Designing a minibinder for a DUF3135 domain-containing protein

The surface this binder covers is mostly helical, a stretch of leucine, valine, alanine and phenylalanine mixed with polar and charged side chains. It belongs to a DUF3135 domain-containing protein from the Telluria group.

Target sequence: METLEQRITQGEQARQVLDNPAFAKAFADIEQEHVEAWKNSPARDPAGRETLWMTVKLLHKLRSTLEAAMTDGRLAKVDLEHEQAMLARERAEGVVIR

Starting binder, 83 residues: SEVKELLEEYFNNFSDDAKETLFELYILYKKNKDDKEGKESAKKVFKAIRFVFEAGIPGIKSLASEEEIAEAVEEIMEEYEKQ

All structures and binding effects here come from computation rather than measurement. Each step mutates the current lead, the best binder so far, and is compared with it. Residues belong to the binder unless marked as the target's.

Step 1. Q: N13 rests on target T9, and loop residue F14 on target Q13, V17 and L66. Is N13→D/F14→H favourable for binding? A: It is predicted to be strongly unfavourable. No reliable pose emerges; histidine may be too polar for that largely hydrophobic patch.

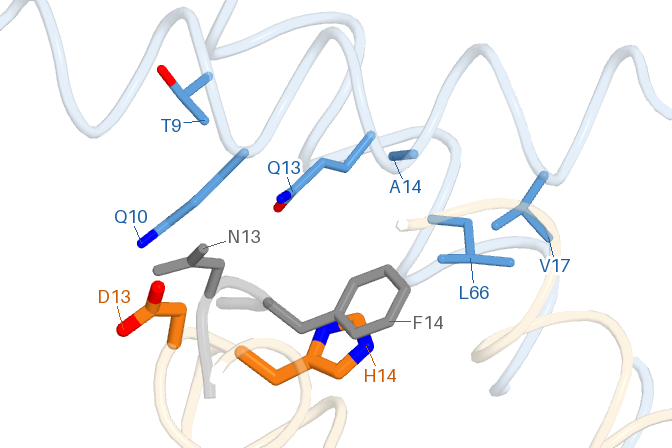
N13→D/F14→H near target Q13, V17 and L66, with old side chains gray, new ones orange and target residues blue. Only one of the repeated predictions is pictured each time, with dashes for its possible hydrogen bonds; the text follows the consensus of the predictions, so the two can differ.

Step 2. Q: N13 touches target T9, while D17 in helix 2 grazes target T65. How does N13→Q/D17→T stack up against the current lead? A: Behind it, in the prediction. The glutamine hydrogen-bonds to target Q13 and the threonine meets target T65, but Y10's backbone hydrogen bond and F14's contact with target Q13 disappear, perhaps outweighing those gains.

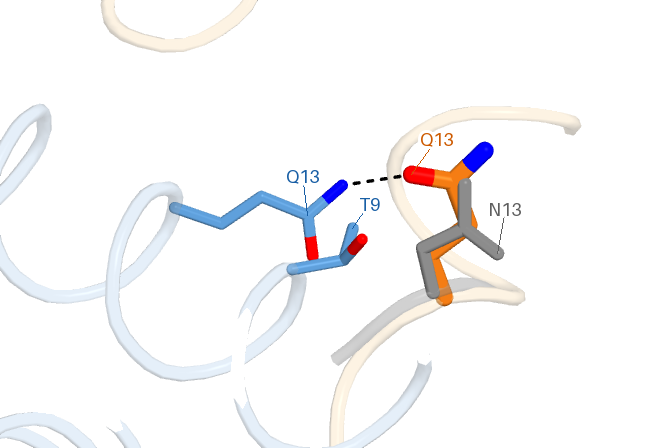
N13→Q beside target T9 and Q13.

Step 3. Q: N13 meets target T9, F14 covers target Q13, V17 and L66, and K44 in helix 3 touches target I30 and salt-bridges target E33. Does N13→E/F14→I/K44→R tighten or loosen the modelled complex? A: It loosens it greatly. Arginine keeps the bridge, but positions 13 and 14 now only skim the target, the likelier cause.

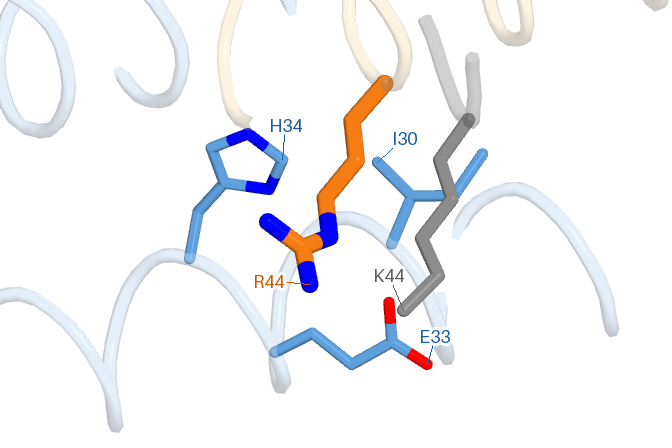
K44→R with target I30, E33 and H34.

Step 4. Q: In helix 2, E24 salt-bridges target K61 and L25 lies against target L58, L59 and L62; K44 pairs with target E33. True or false: E24→L/L25→M/K44→L would favor binding. A: False; predicted binding is far worse. Methionine keeps two of the leucine contacts, but both salt bridges vanish, suggesting that these target charges need opposite partners.

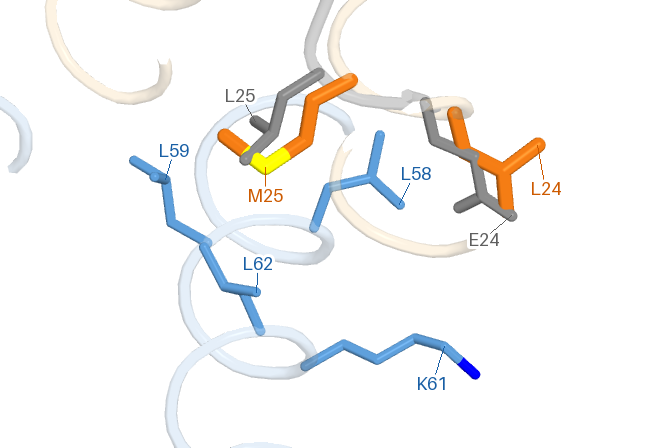
E24→L/L25→M with target L58, L59, K61 and L62.

Step 5. Q: F14 covers target Q13, V17 and L66, D17 brushes target T65, and L28 in helix 2 meets target T55 and L58. Does the binder bind better with F14→P/D17→E/L28→M? A: No, much worse in the model, with no dependable pose. Proline removes the aromatic ring and restricts the backbone, though the other mutations may contribute.

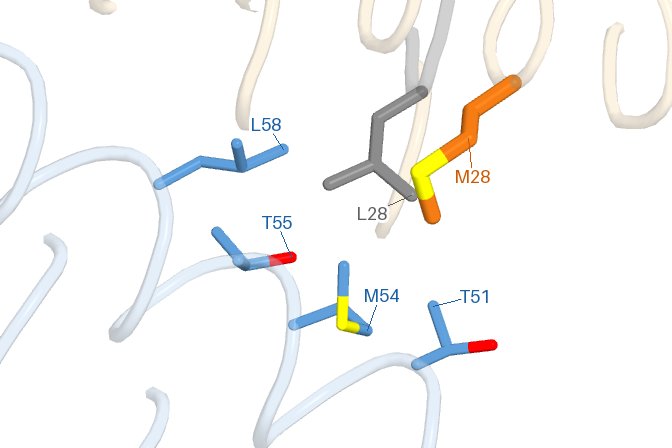
L28→M laid onto the earlier design's pose, near target M54, T55 and L58.

Step 6. Q: F14 sits on target Q13, V17 and L66, and A18 in helix 2 just reaches target T65 and L66. Would F14→Y/A18→K be an upgrade? A: No, a large predicted downgrade. The binder cannot be placed with confidence, possibly because a hydroxyl and a charge are costly to bury near target L66.

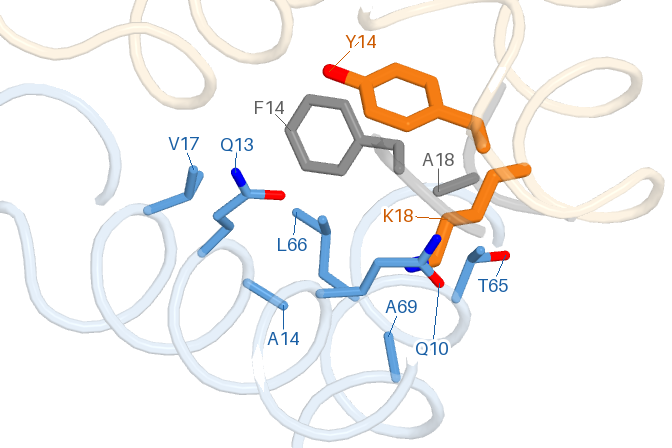
F14→Y/A18→K near target Q13, V17, T65 and L66.

Step 7. Q: L22 in helix 2 contacts target L62, and F51 in helix 3 contacts target A22, F23 and A26. Is L22→Q/F51→H favourable or unfavourable? A: Very unfavourable, as computed. The pose is uncertain, but making two hydrophobic contacts more polar is a plausible cause.

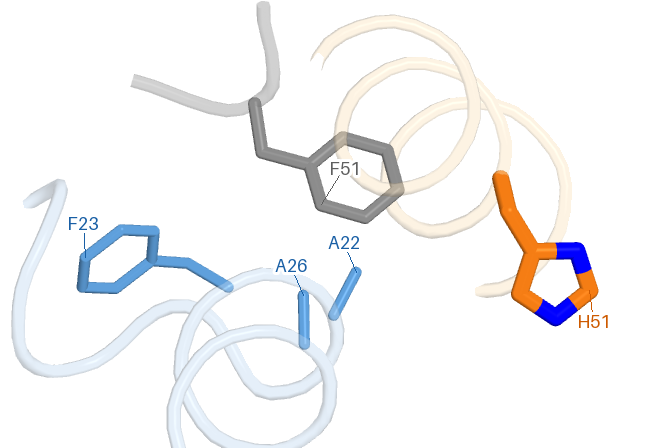
F51→H laid onto the earlier design's pose, beside target A22, F23 and A26.

Step 8. Q: L22 leans on target L62, and L28 on target T55 and L58. How does L22→T/L28→K compare with the current lead? A: Far behind on predicted binding. No trustworthy pose results; threonine and lysine probably match the target's leucines poorly.

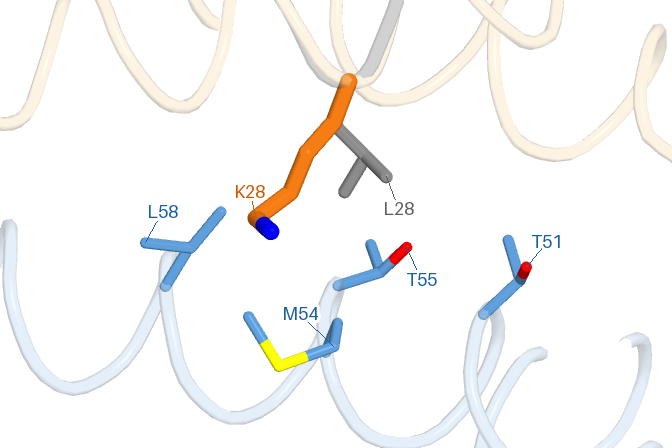
L28→K laid onto the earlier design's pose, near target M54, T55 and L58.

Step 9. Q: Y10 in helix 1 touches target Q13 and shares a backbone hydrogen bond with it, while V45 in helix 3 grazes target I30 and T55. Does Y10→F/V45→A tighten or loosen the modelled complex? A: It tightens it, and this becomes the current lead. F10 keeps both interactions, so the hydroxyl appears dispensable. S41 gains a hydrogen bond to target T55 and K47 reaches target I30, although a few other contacts lapse. The smaller alanine may let helix 3 settle differently.

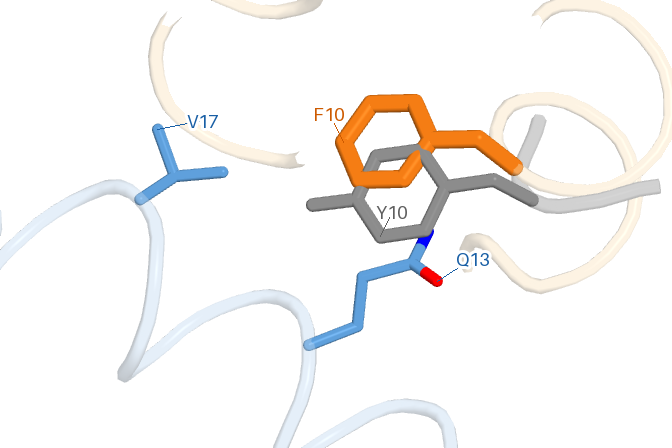
Y10→F beside target Q13 and V17.

Step 10. Q: S41 in helix 3 hydrogen-bonds to target H34 and T55, and loop residue I57 brushes target Q16. True or false: S41→H/I57→T would favor binding. A: False; it is expected to disfavor binding. Histidine bonds to target E33 instead and presses on target G48, T51 and L52, while T57 makes no lasting contact. F10 loses its backbone hydrogen bond, so the added bulk may shift the binder.

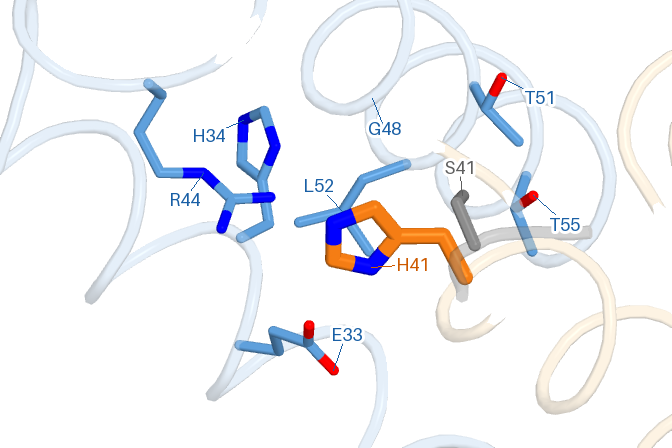
S41→H among target E33, H34, G48, T51, L52 and T55.

Step 11. Q: In the loop before helix 3, E37 lies near target D45 and G38 scarcely reaches target T51. Does the binder bind better with E37→S/G38→T? A: Yes, better in the model, and both mutations carry forward. S37 lightly touches target D45, T38 rests on target T51, and N32 gains a hydrogen bond to that same threonine. Relief of repulsion between two acids and the added contacts probably both help.

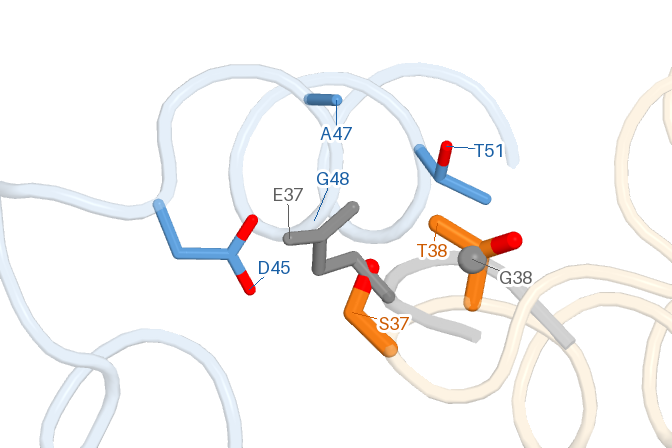
E37→S/G38→T with target D45, A47, G48 and T51.

Step 12. Q: T21 in helix 2 meets target K61 and L62, and loop residue P58 skims target Q16. Would swapping in T21→Q/P58→L be an upgrade? A: No, the prediction is more of a wash, and the current lead stays. Glutamine adds target T65, while the leucine finds no steady partner. Loss of the salt bridge from E24 to target K61 may cancel the gain.

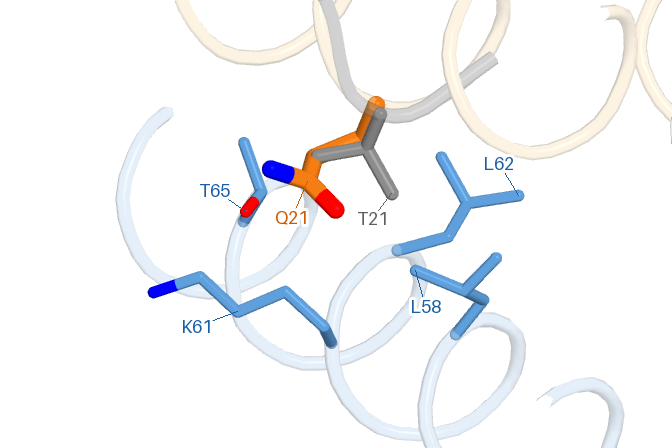
T21→Q with target L58, K61, L62 and T65.

Step 13. Q: L22 contacts target L62, and A48 in helix 3 is just within reach of target F23, I30 and L59. Is L22→I/A48→Y favourable or unfavourable? A: Neither; it looks neutral in the model and is not kept. Isoleucine retains its partner, and tyrosine spreads across target F23, F27, I30, L59 and L62. F51 loses target F23, however, so the two binder rings may compete for space.

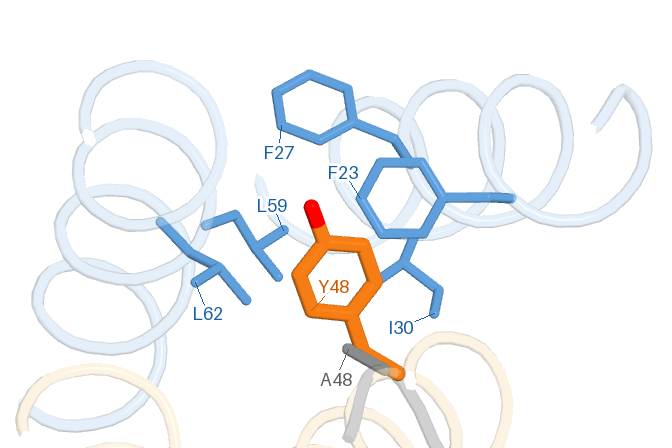
A48→Y among target F23, F27, I30, L59 and L62.

Step 14. Q: A18 grazes target T65 and L66, while E40 and E54 in helix 3 have no steady target contact. How does A18→V/E40→L/E54→A stack up? A: Ahead on predicted binding, making it the current lead. Valine settles against both target residues and D17 engages target T65, though F14 loses target L66 and G56 loses a backbone hydrogen bond to target Q16. Better hydrophobic filling is a likely reason, but L40 and A54, still out of contact, could help indirectly.

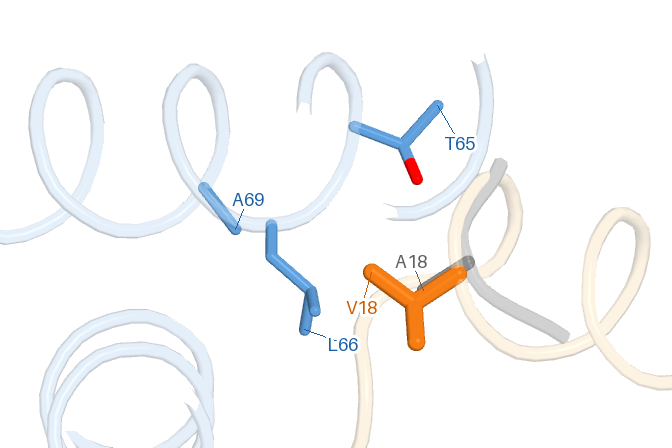
A18→V beside target T65, L66 and A69.

Step 15. Q: F10 lies against target Q13, Q16 and V17, and V18 against target T65 and L66. Does F10→N/V18→Q tighten or loosen the modelled complex? A: It loosens it sharply. Glutamine keeps valine's partners, but asparagine offers only a hydrogen bond to target Q13, and N13, F14 and S15 each lose a contact. Polar amides seem poor substitutes for nonpolar bulk here.

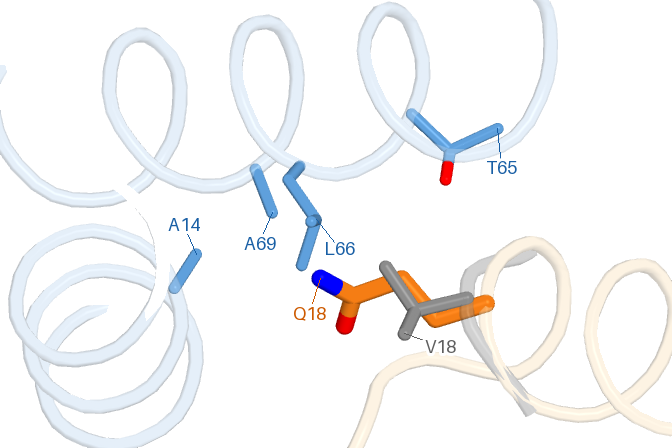
V18→Q with target A14, T65, L66 and A69.

Step 16. Q: L22 touches target L62, and K47 in helix 3 touches target I30. True or false: L22→F/K47→H would favor binding. A: False; computed binding is worse. Phenylalanine stays on target L62, but histidine hardly reaches target I30, and contacts around binder positions 13 to 17 rearrange. Crowding at 22 or shorter reach at 47 could be responsible.

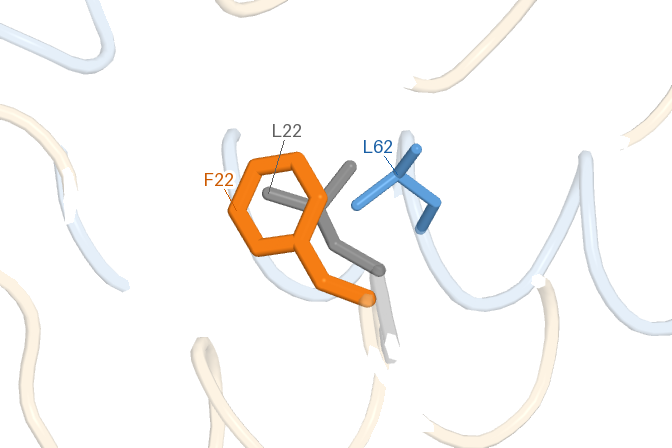
L22→F beside target L62.

Step 17. Q: Loop residue S15 meets target Q10, and F51 covers target A22, F23 and A26. Does the binder bind better with S15→T/F51→L? A: No, about the same in the prediction, so the current lead stands. Threonine adds target A69, leucine keeps target F23 and A26, and F10 and F14 lose target V17. Gains and losses may balance, with leucine preserving the nonpolar character at 51.

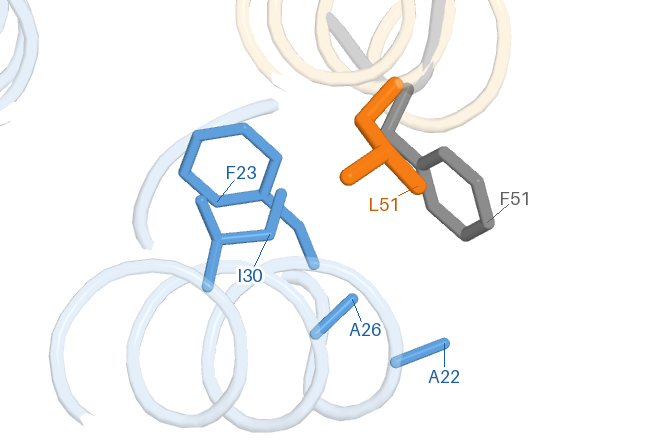
F51→L with target A22, F23, A26 and I30.

The best design overall comes from step 14. It carries Y10→F/A18→V/E37→S/G38→T/E40→L/V45→A/E54→A, has a confidently modelled interface, and is predicted to bind far better than the start.

Final sequence: SEVKELLEEFFNNFSDDVKETLFELYILYKKNKDDKSTKLSAKKAFKAIRFVFAAGIPGIKSLASEEEIAEAVEEIMEEYEKQ

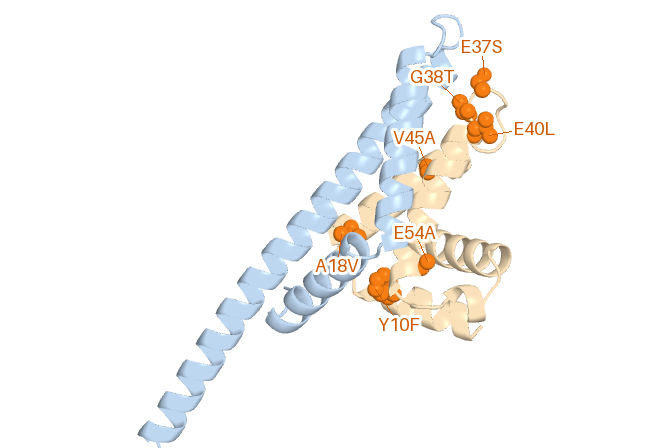
The final complex, with the target pale blue, the binder pale orange and side chains that differ from the start as orange spheres.

What does this target want from a binder? Every step combines mutations, so preferences at single positions are inferences. The predictions favor a hydrophobic centre: F10 and F14 on target Q13 and V17, a compact valine at 18 against target T65 and L66, and L22, L25 and L28 along target L58 and L62. F51 and V52 cover the region around target F23. Isoleucine at 22 and leucine at 51 appear tolerable.

Around that centre, the predictions favor matched polar partners: an acid at 24 for target K61, a base at 44 for target E33, and a small serine at 41 for target H34 and T55. They also favor a neutral serine at 37, which hydrogen-bonds to target D45 in the final model, and T38 and N32 against target T51. They disfavor variants that replace F14, put polar side chains at 18 or 22, remove both salt bridges, or keep an acid beside target D45. Extra contacts, as at 21 and 48, bring no predicted gain when existing ones are lost in exchange.